Stepwise mutation of a minibinder against ribonuclease VapC

The target was ribonuclease VapC from Alphaproteobacteria.

Target sequence: MFSLDATTVVDFLRRPSPELVQRMAAAQRAGDLVICAVVLFELSYGAARKAHPTHLDRLNDFLDGGVTVLELDTADAWAAGQIRAELERNGQGIGPFDTLIAGQAKRRGLTLVTSNIREFARVPGLALEDWRA

Starting binder sequence: MSYLEVMRELLREYRETGKPFVMQLALAIALQSKEEYRERGERLPEENREVIREIIEEGREDGRLSRGYRELLREVERAG

Folding the sequences together gives this model.
Amino acid sequence: MFSLDATTVVDFLRRPSPELVQRMAAAQRAGDLVICAVVLFELSYGAARKAHPTHLDRLNDFLDGGVTVLELDTADAWAAGQIRAELERNGQGIGPFDTLIAGQAKRRGLTLVTSNIREFARVPGLALEDWRA
Amino acid sequence: MSYLEVMRELLREYRETGKPFVMQLALAIALQSKEEYRERGERLPEENREVIREIIEEGREDGRLSRGYRELLREVERAG
């Protein structure tokens, strides 16, 4: 299963590469596309800021047909808190929303798809891919 | 894979499955194909134009397209 972060979804909605589209098609056929609810928060905020009806429509279409939204549960939150503390002790902290996204992906055994590889690579044992060509 | 190869693959999959998400992907990559050539000041190749026309025709005939997909389809048509 592939968990998409906000950067990957934005890339698709704005300027998708052939690689990104091919990977999305393959993962969707397998029922393997998910996003963390925190990613939904980021996408919703980004679309609302622009106040453009077409942006919200495209986001809603993507959510309705392309992806499953995963709620953040107690175990995800616990895992994210542990990751945040560990990274801070090592001087390698990442953003608090990123720790929630990474915590869910790692705990659930998901591959996180992001263009922010260097940030998320700080999280030990997190499977990462970048679908930009 | 090139834009053309991806568009052809998605159109084939859409014809086989009828999945709206596959049409959304096809429209998204069709728009990007047109924008790339426009930004380079180049004419869109005939093969790309033909497959994009097929994608638009299939999308227009799909009565299940949401308003967002219909706006994207119009954007693909207008892109030069």
């Amino acid at each position: 299963m592939f968990s998409l972060d906000a950067t990957t979804v934005v890339d698709f909605l704005r300027r998708p590469s052939p690689e990104l589209v091919q990977r999305m098609a393959a993962a969707q056929r397998a029922g393997d596309l998910v996003i963390c609810a925190v990613v939904l928060f980021e996408l919703s905020y980004g679309a609302a800021r622009k106040a453009h009806p077409t942006h919200l429509d495209r986001l809603n279409d993507f959510l309705d047909g392309g992806v499953t939204v995963l709620e953040l549960d107690t175990a995800d939150a616990w895992a994210a808190g542990q990751i945040r503390a560990e990274l801070e002790r090592n001087g390698q902290g990442i953003g608090p929303f990123d720790t929630l996204i990474a915590g869910q992906a790692k705990r659930r055994g998901l591959t996180l798809v992001t263009s922010n590889i260097r940030e998320f690579a700080r999280v030990p044992g997190l499977a990462l891919e970048d679908w930009r060509a | 894979m090139s834009y053309l190869e991806v568009m052809r693959e998605l159109l084939r999959e859409y014809r086989e499955t009828g999945k709206p998400f596959v049409m959304q992907l096809a429209l998204a990559i069709a728009l990007q194909s047109k924008e790339e050539y426009r930004e380079r000041g180049e004419r869109l190749p005939e093969e790309n134009r033909e497959v994009i026309r097929e994608i638009i025709e299939e999308g227009r005939e799909d009565g299940r397209l949401s308003r967002g997909y219909r706006e994207l389809l119009r954007e693909v048509e207008r892109a030069g």

Every structure and effect described here came from computational prediction, and none was measured.

Step 1. M1P changed the binder's first residue, a methionine that lay against target Q22. Under M1P, predicted binding was far better, and the variant became the working design. The proline touched target P18 and E19 as well as Q22, and binder E9 picked up a hydrogen bond to Q22. A compact, rigid ring probably settled onto the start of this target helix more readily than a flexible chain could.

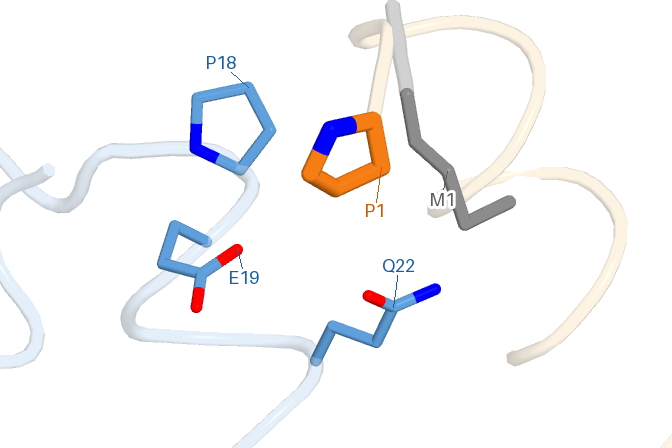
M1P beside target P18, E19 and Q22, with the old side chain in gray, the new one in orange and the target's residues in blue. Each close-up shows one of several predicted models, with close polar atoms joined by dashes; only those that persist from model to model count as bonds in the text.

Step 2. V6L+G80D altered a helix 1 valine that rested on target P18 and V21, and a terminal glycine with no lasting target contact. The predicted verdict was much weaker binding, and the pair was dropped. L6 reached target Q22 as well, while D80 stayed clear, but binder P1 lost target E19 and the E9 hydrogen bond disappeared. The longer leucine may have crowded the neighboring contacts, though it was not tested alone.

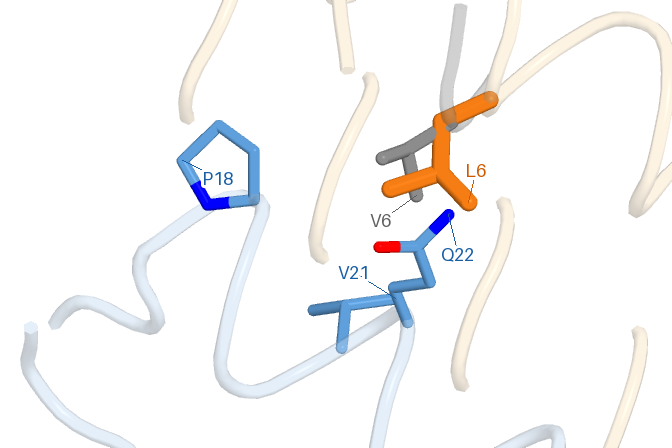
V6L with target P18, V21 and Q22.

Step 3. P1M+V6M put methionines in place of the proline on target P18, E19 and Q22 and the valine on target P18 and V21. In the working design, the pair appeared highly unfavorable to predicted binding and was not kept. The binder could not be placed reliably, so there were no contacts to interpret. Undoing step 1 probably accounted for some of the loss, leaving the effect of M6 uncertain.

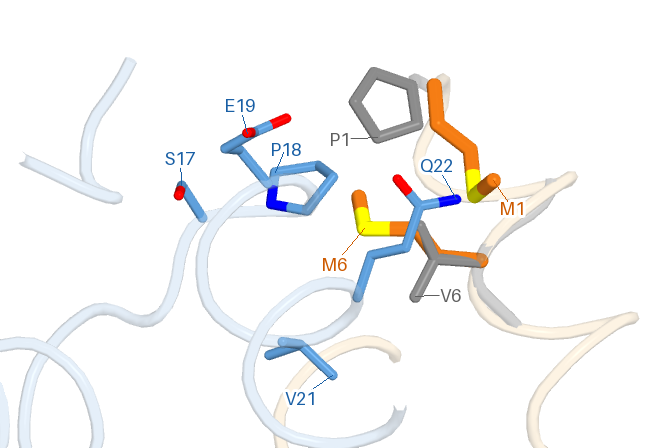
P1M+V6M laid onto the earlier design's pose, with target S17, P18, E19, V21 and Q22.

Step 4. E13T+L25Q replaced a glutamate salt-bridged to target R29 and a helix 2 leucine that sat on target F12, V21 and A25. Predicted affinity was diminished, and the working design stood. T13 only grazed R29. Q25 hydrogen-bonded to target Q28 but let go of V21, and binder A28 lost target F12. Either the missing charge pair or a polar amide on a hydrophobic patch could have been responsible.

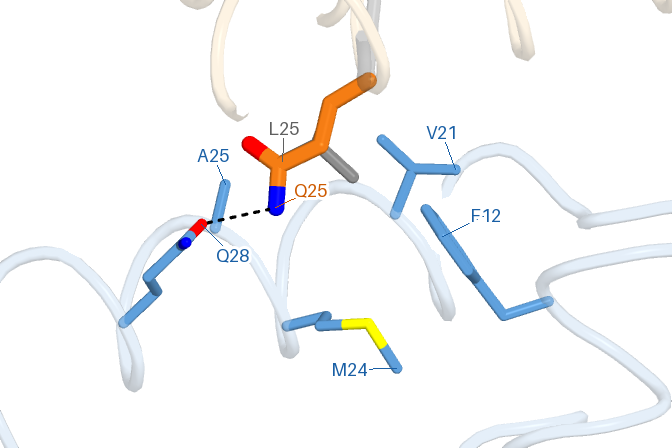
L25Q with target F12, V21, M24, A25 and Q28.

Step 5. P1M+E13D again removed the proline from target P18, E19 and Q22, and shortened the acid paired with target R29. With both in place, predicted binding fell sharply, so neither was retained. D13 kept the salt bridge but no longer lay against the arginine, and M1 touched only Q22. Given step 1, losing the proline was the likelier cause, although the shorter acid may have contributed.

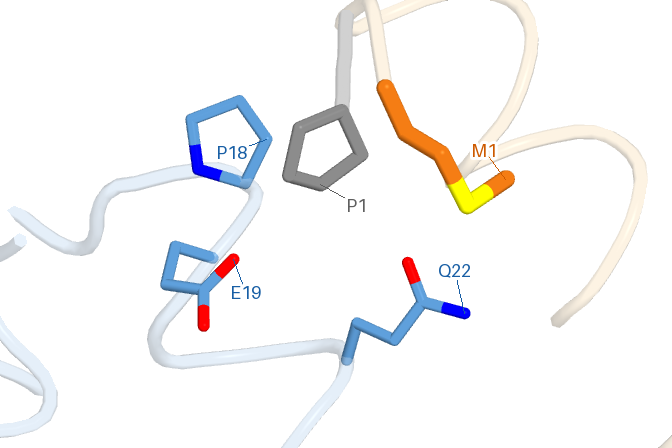
P1M with target P18, E19 and Q22.

Step 6. L25M+E35R changed the leucine on target F12, V21 and A25, along with a helix 2 glutamate that had no regular partner on the target. In this variant, predicted recognition of the target was better, and it became the working design. M25 kept all three neighbors and added target M24, while R35 hydrogen-bonded to the backbone of target R14. Unbranched methionine may have followed the hydrophobic surface more closely, but either mutation could have supplied the gain.

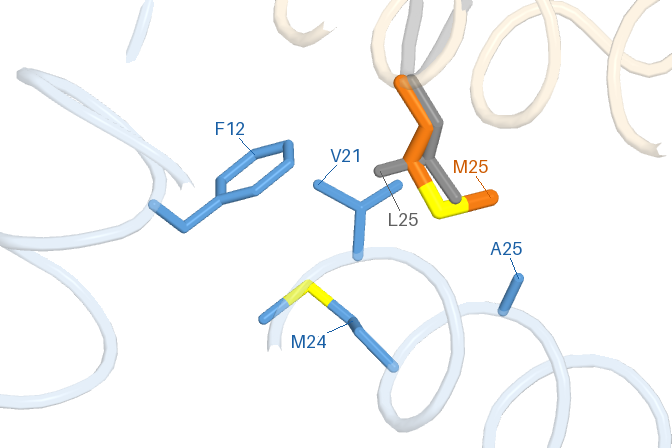
L25M with target F12, V21, M24 and A25.

Step 7. E9M+A28L replaced the glutamate hydrogen-bonded to target Q22 and a small alanine against target F12. Under these mutations, modelled binding was better, and both were carried forward. M9 traded the hydrogen bond for contact with target A25, and L28 spanned target F12, L13 and R58. Binder F21 also gained target F12 and M24, and binder Q24 bonded to the backbone of target R58. Together, the two hydrophobic residues seemed to fill spare room and seat helix 2 more snugly.

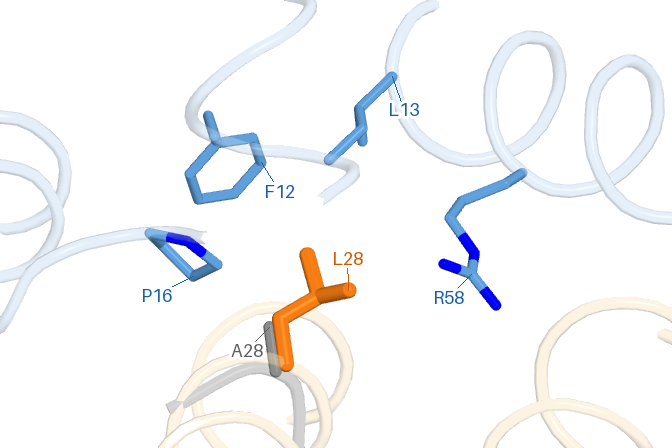
A28L with target F12, L13, P16 and R58.

Step 8. Y3F removed the hydroxyl from a helix 1 tyrosine lying against target P18. The predicted verdict on binding was that it worsened, so tyrosine stayed. F3 only brushed P18, and binder I29 lost target P16. No hydrogen bond from the tyrosine to the target had been evident, so the contacts did not fully explain this. The hydroxyl may have helped position the ring.

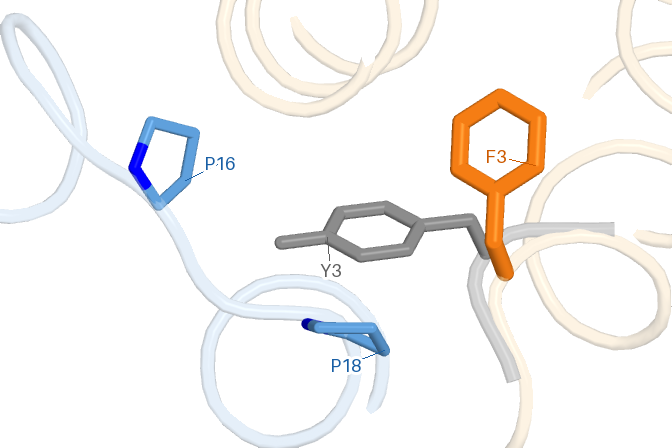
Y3F with target P16 and P18.

Step 9. F21Y added a hydroxyl to the helix 2 phenylalanine nestled among target F12, M24, Q28, F62, G65 and G66. The mutation appeared unfavorable to predicted binding and was set aside. Y21 held only Q28 and G65. Binder M25 shifted from target V21 and M24 toward Q28, and binder M9 lost target A25. The largely nonpolar pocket probably had no good place for a hydroxyl, which would have displaced the ring and its neighbors.

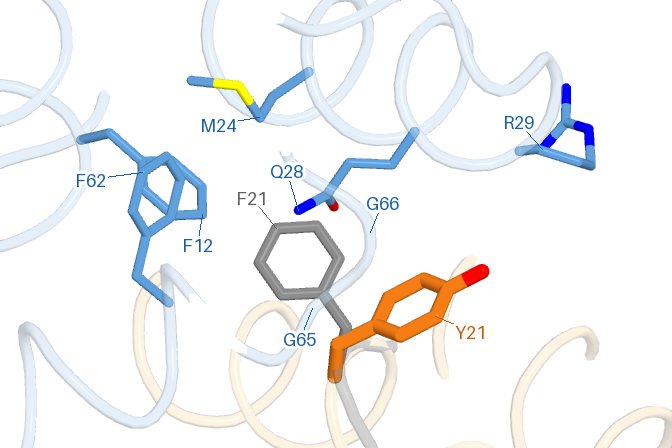
F21Y with target F12, M24, Q28, R29, F62, G65 and G66.

Step 10. Y3F+M25L changed the tyrosine on target P18 and the methionine on target F12, V21, M24 and A25. Predicted affinity was greatly diminished relative to the working design, which was kept. No trustworthy binding arrangement emerged. Y3F alone had cost less, which suggested that methionine suited position 25 better than leucine, at least in this background.

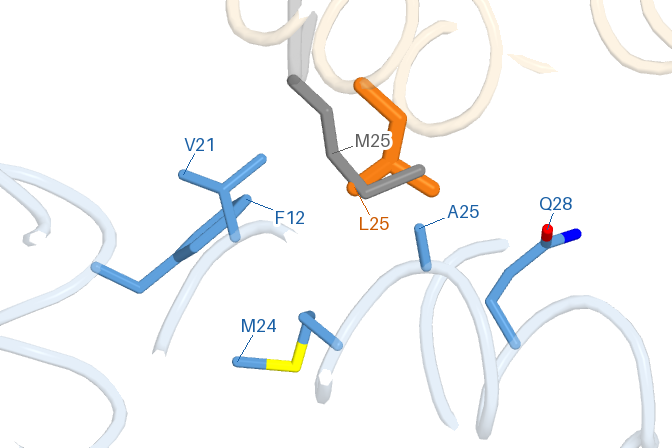
M25L with target F12, V21, M24, A25 and Q28.

Step 11. V6Y+F21L enlarged the valine on target P18 and V21 and took the aromatic ring out of the pocket around target F12, M24 and F62. With these in place, predicted binding fell steeply, and the variant was discarded. The position of the binder was left uncertain. Tyrosine may have been too bulky at one site, or leucine too small at the other.

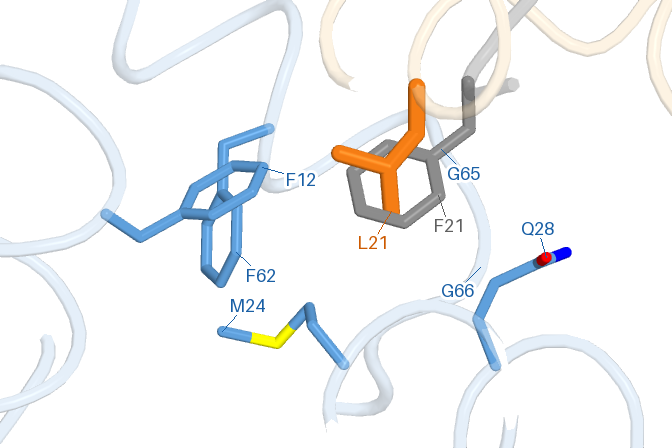
F21L with target F12, M24, Q28, F62, G65 and G66.

Step 12. V6Y+E39Y introduced tyrosines at the same valine, on target P18 and V21, and at a helix 2 glutamate then just skimming target R15. In this variant, predicted recognition was far poorer, and the working design was unchanged. Again there was no dependable model of the complex. Every enlargement of V6 had now accompanied a large loss, which pointed to limited space there, although each had come with a second mutation.

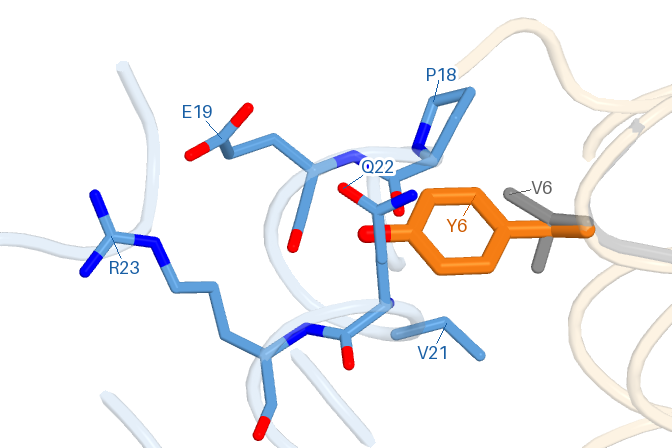
V6Y laid onto the earlier design's pose, with target P18, E19, V21, Q22 and R23.

Step 13. P1Q put a flexible, polar residue in place of the proline on target P18, E19 and Q22. Under P1Q, predicted binding was worse, so proline remained. Q1 hydrogen-bonded to Q22 but gave up P18 and E19. Farther away, binder M9 lost target A25, and binder Q24 and L28 lost target R58. As with methionine, a long chain reaching only Q22 seemed a poor substitute for the ring's broader fit.

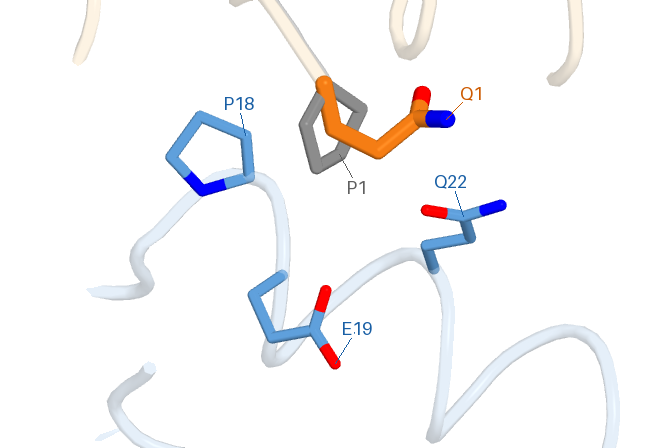
P1Q with target P18, E19 and Q22.

Step 14. L28I+E39P altered the leucine on target F12, L13 and R58 and the glutamate in marginal contact with target R15. The computed verdict was weaker binding, and the pair was not adopted. I28 kept F12 but exchanged L13 and R58 for target P16, while P39 made no consistent contact. Several other gains from step 7 also vanished. Isoleucine's branch near the backbone may have fitted less well, or proline may have disturbed helix 2.

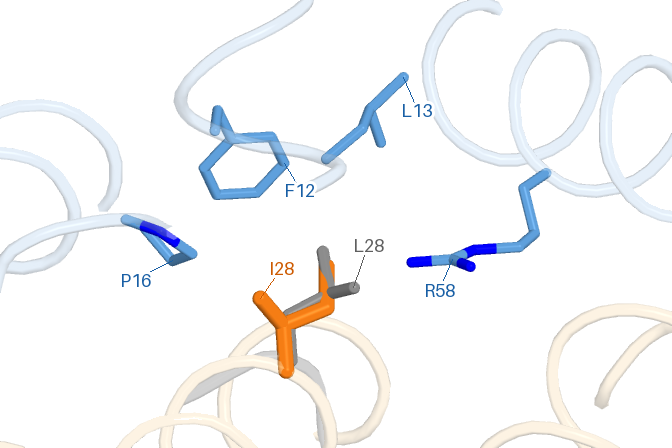
L28I with target F12, L13, P16 and R58.

Step 15. E61R+Y69L changed a helix 3 glutamate that did not engage the target, and a helix 4 tyrosine that leaned on target D61 and hydrogen-bonded to it through the backbone. The pair appeared favorable to predicted binding and entered the working design. Binder R61 remained off the target, and L69 kept the backbone bond without leaning on D61. The contacts did not explain the gain, which may have involved the binder's own fold or charge.

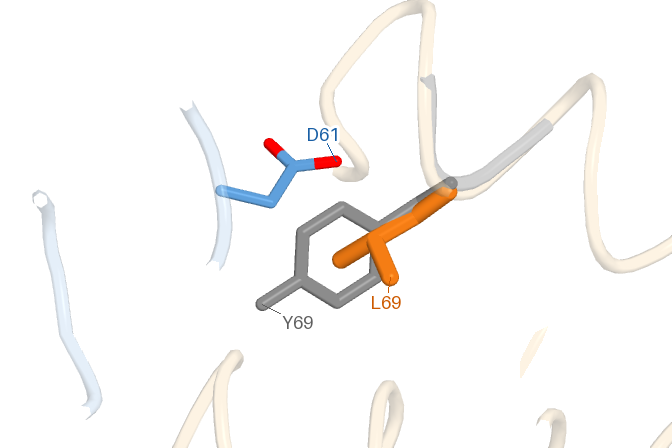
Y69L with target D61.

Step 16. R35N+R67L removed two binder arginines. R35 bonded to the backbone of target R14 while sitting near the like-charged R15, and R67 formed a salt bridge with target D57. Predicted affinity was roughly retained, and the working design stayed as it was. Neither new residue held a target contact, though binder L69 settled against target D61. The lost interactions may have been worth little, or were offset by that contact and by relief of the repulsion.

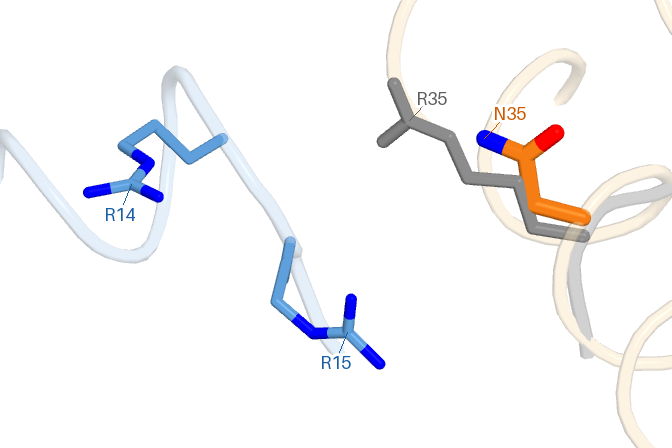
R35N with target R14 and R15.

Step 17. Q24M replaced a helix 2 glutamine that touched target D61 and hydrogen-bonded to the backbone of target R58 and F62. With Q24M in place, predicted binding stayed about level, and glutamine was kept. The methionine lay against the same three residues. Binder L69 gained target D61, while binder F21 lost target G66 and binder L28 lost target R58. Nonpolar contact apparently made up for the hydrogen bonds.

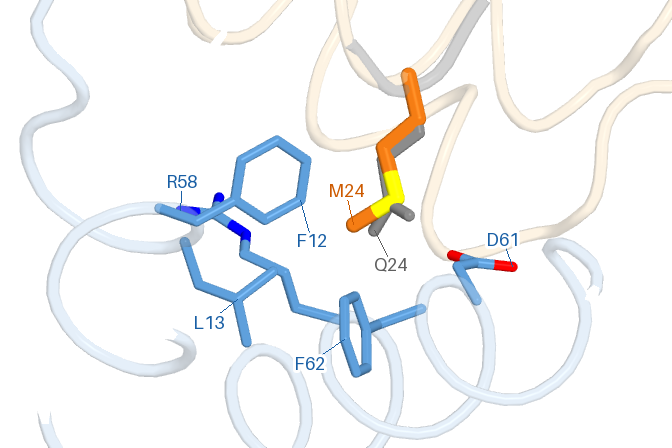
Q24M with target F12, L13, R58, D61 and F62.

Step 18. L10F enlarged a helix 1 leucine that only lightly met target V21 and A25. In the L10F variant, predicted recognition was poorer, and the mutation was left out. F10 made fuller contact with both, and binder E71 reached target T54. However, binder V6 lost target V21, M9 lost target A25, and E13 no longer lay along target R29. The ring probably gained its contacts by wedging the rest of helix 1 away.

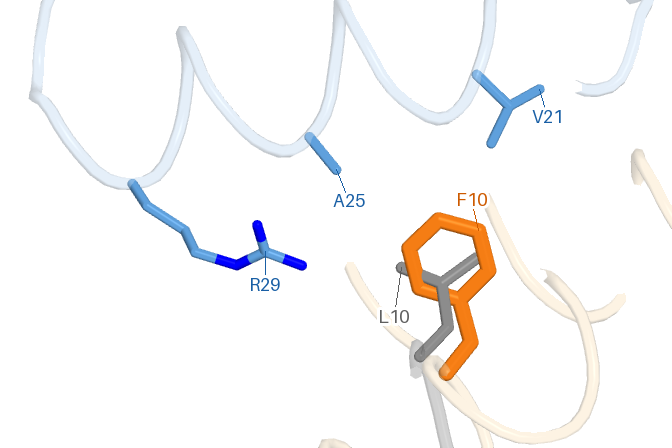
L10F with target V21, A25 and R29.

The best design was the one reached at step 15, carrying M1P+E9M+L25M+A28L+E35R+E61R+Y69L. Its interface was modelled with confidence, and its predicted binding was far better than that of the starting binder.

Final binder sequence: PSYLEVMRMLLREYRETGKPFVMQMALLIALQSKREYRERGERLPEENREVIREIIEEGRRDGRLSRGLRELLREVERAG

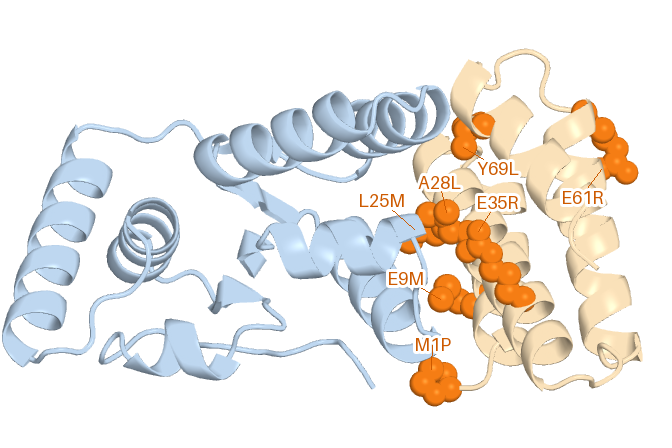
The whole final complex, with the target in pale blue, the binder in pale orange and the side chains that differ from the start as orange spheres.

Taken together, the predictions favored a closely fitted hydrophobic face on binder helix 2, covering target F12, L13, V21, M24, A25 and F62. That meant phenylalanine rather than tyrosine at position 21, with methionine at 25 and leucine at 28, though the last two were only tested in pairs. Around target P18, they favored proline at binder position 1, tyrosine at 3 and probably a small valine at 6. Farther along helix 1, the preferred design had methionine at 9 and leucine at 10.

The polar contacts seemed more negotiable. Binder position 24 accepted glutamine or methionine, and R35 and R67 could be removed together at little predicted cost. Binder E13, E39 and E75 faced target R29, R15 and R58 in the final model, so acids were a reasonable choice there, although none was tested alone. The predictions argued against long, flexible residues at position 1, extra bulk at 10 and probably 6, and polar groups at 21 and possibly 25. A new contact was seldom worth having when it cost neighboring residues theirs.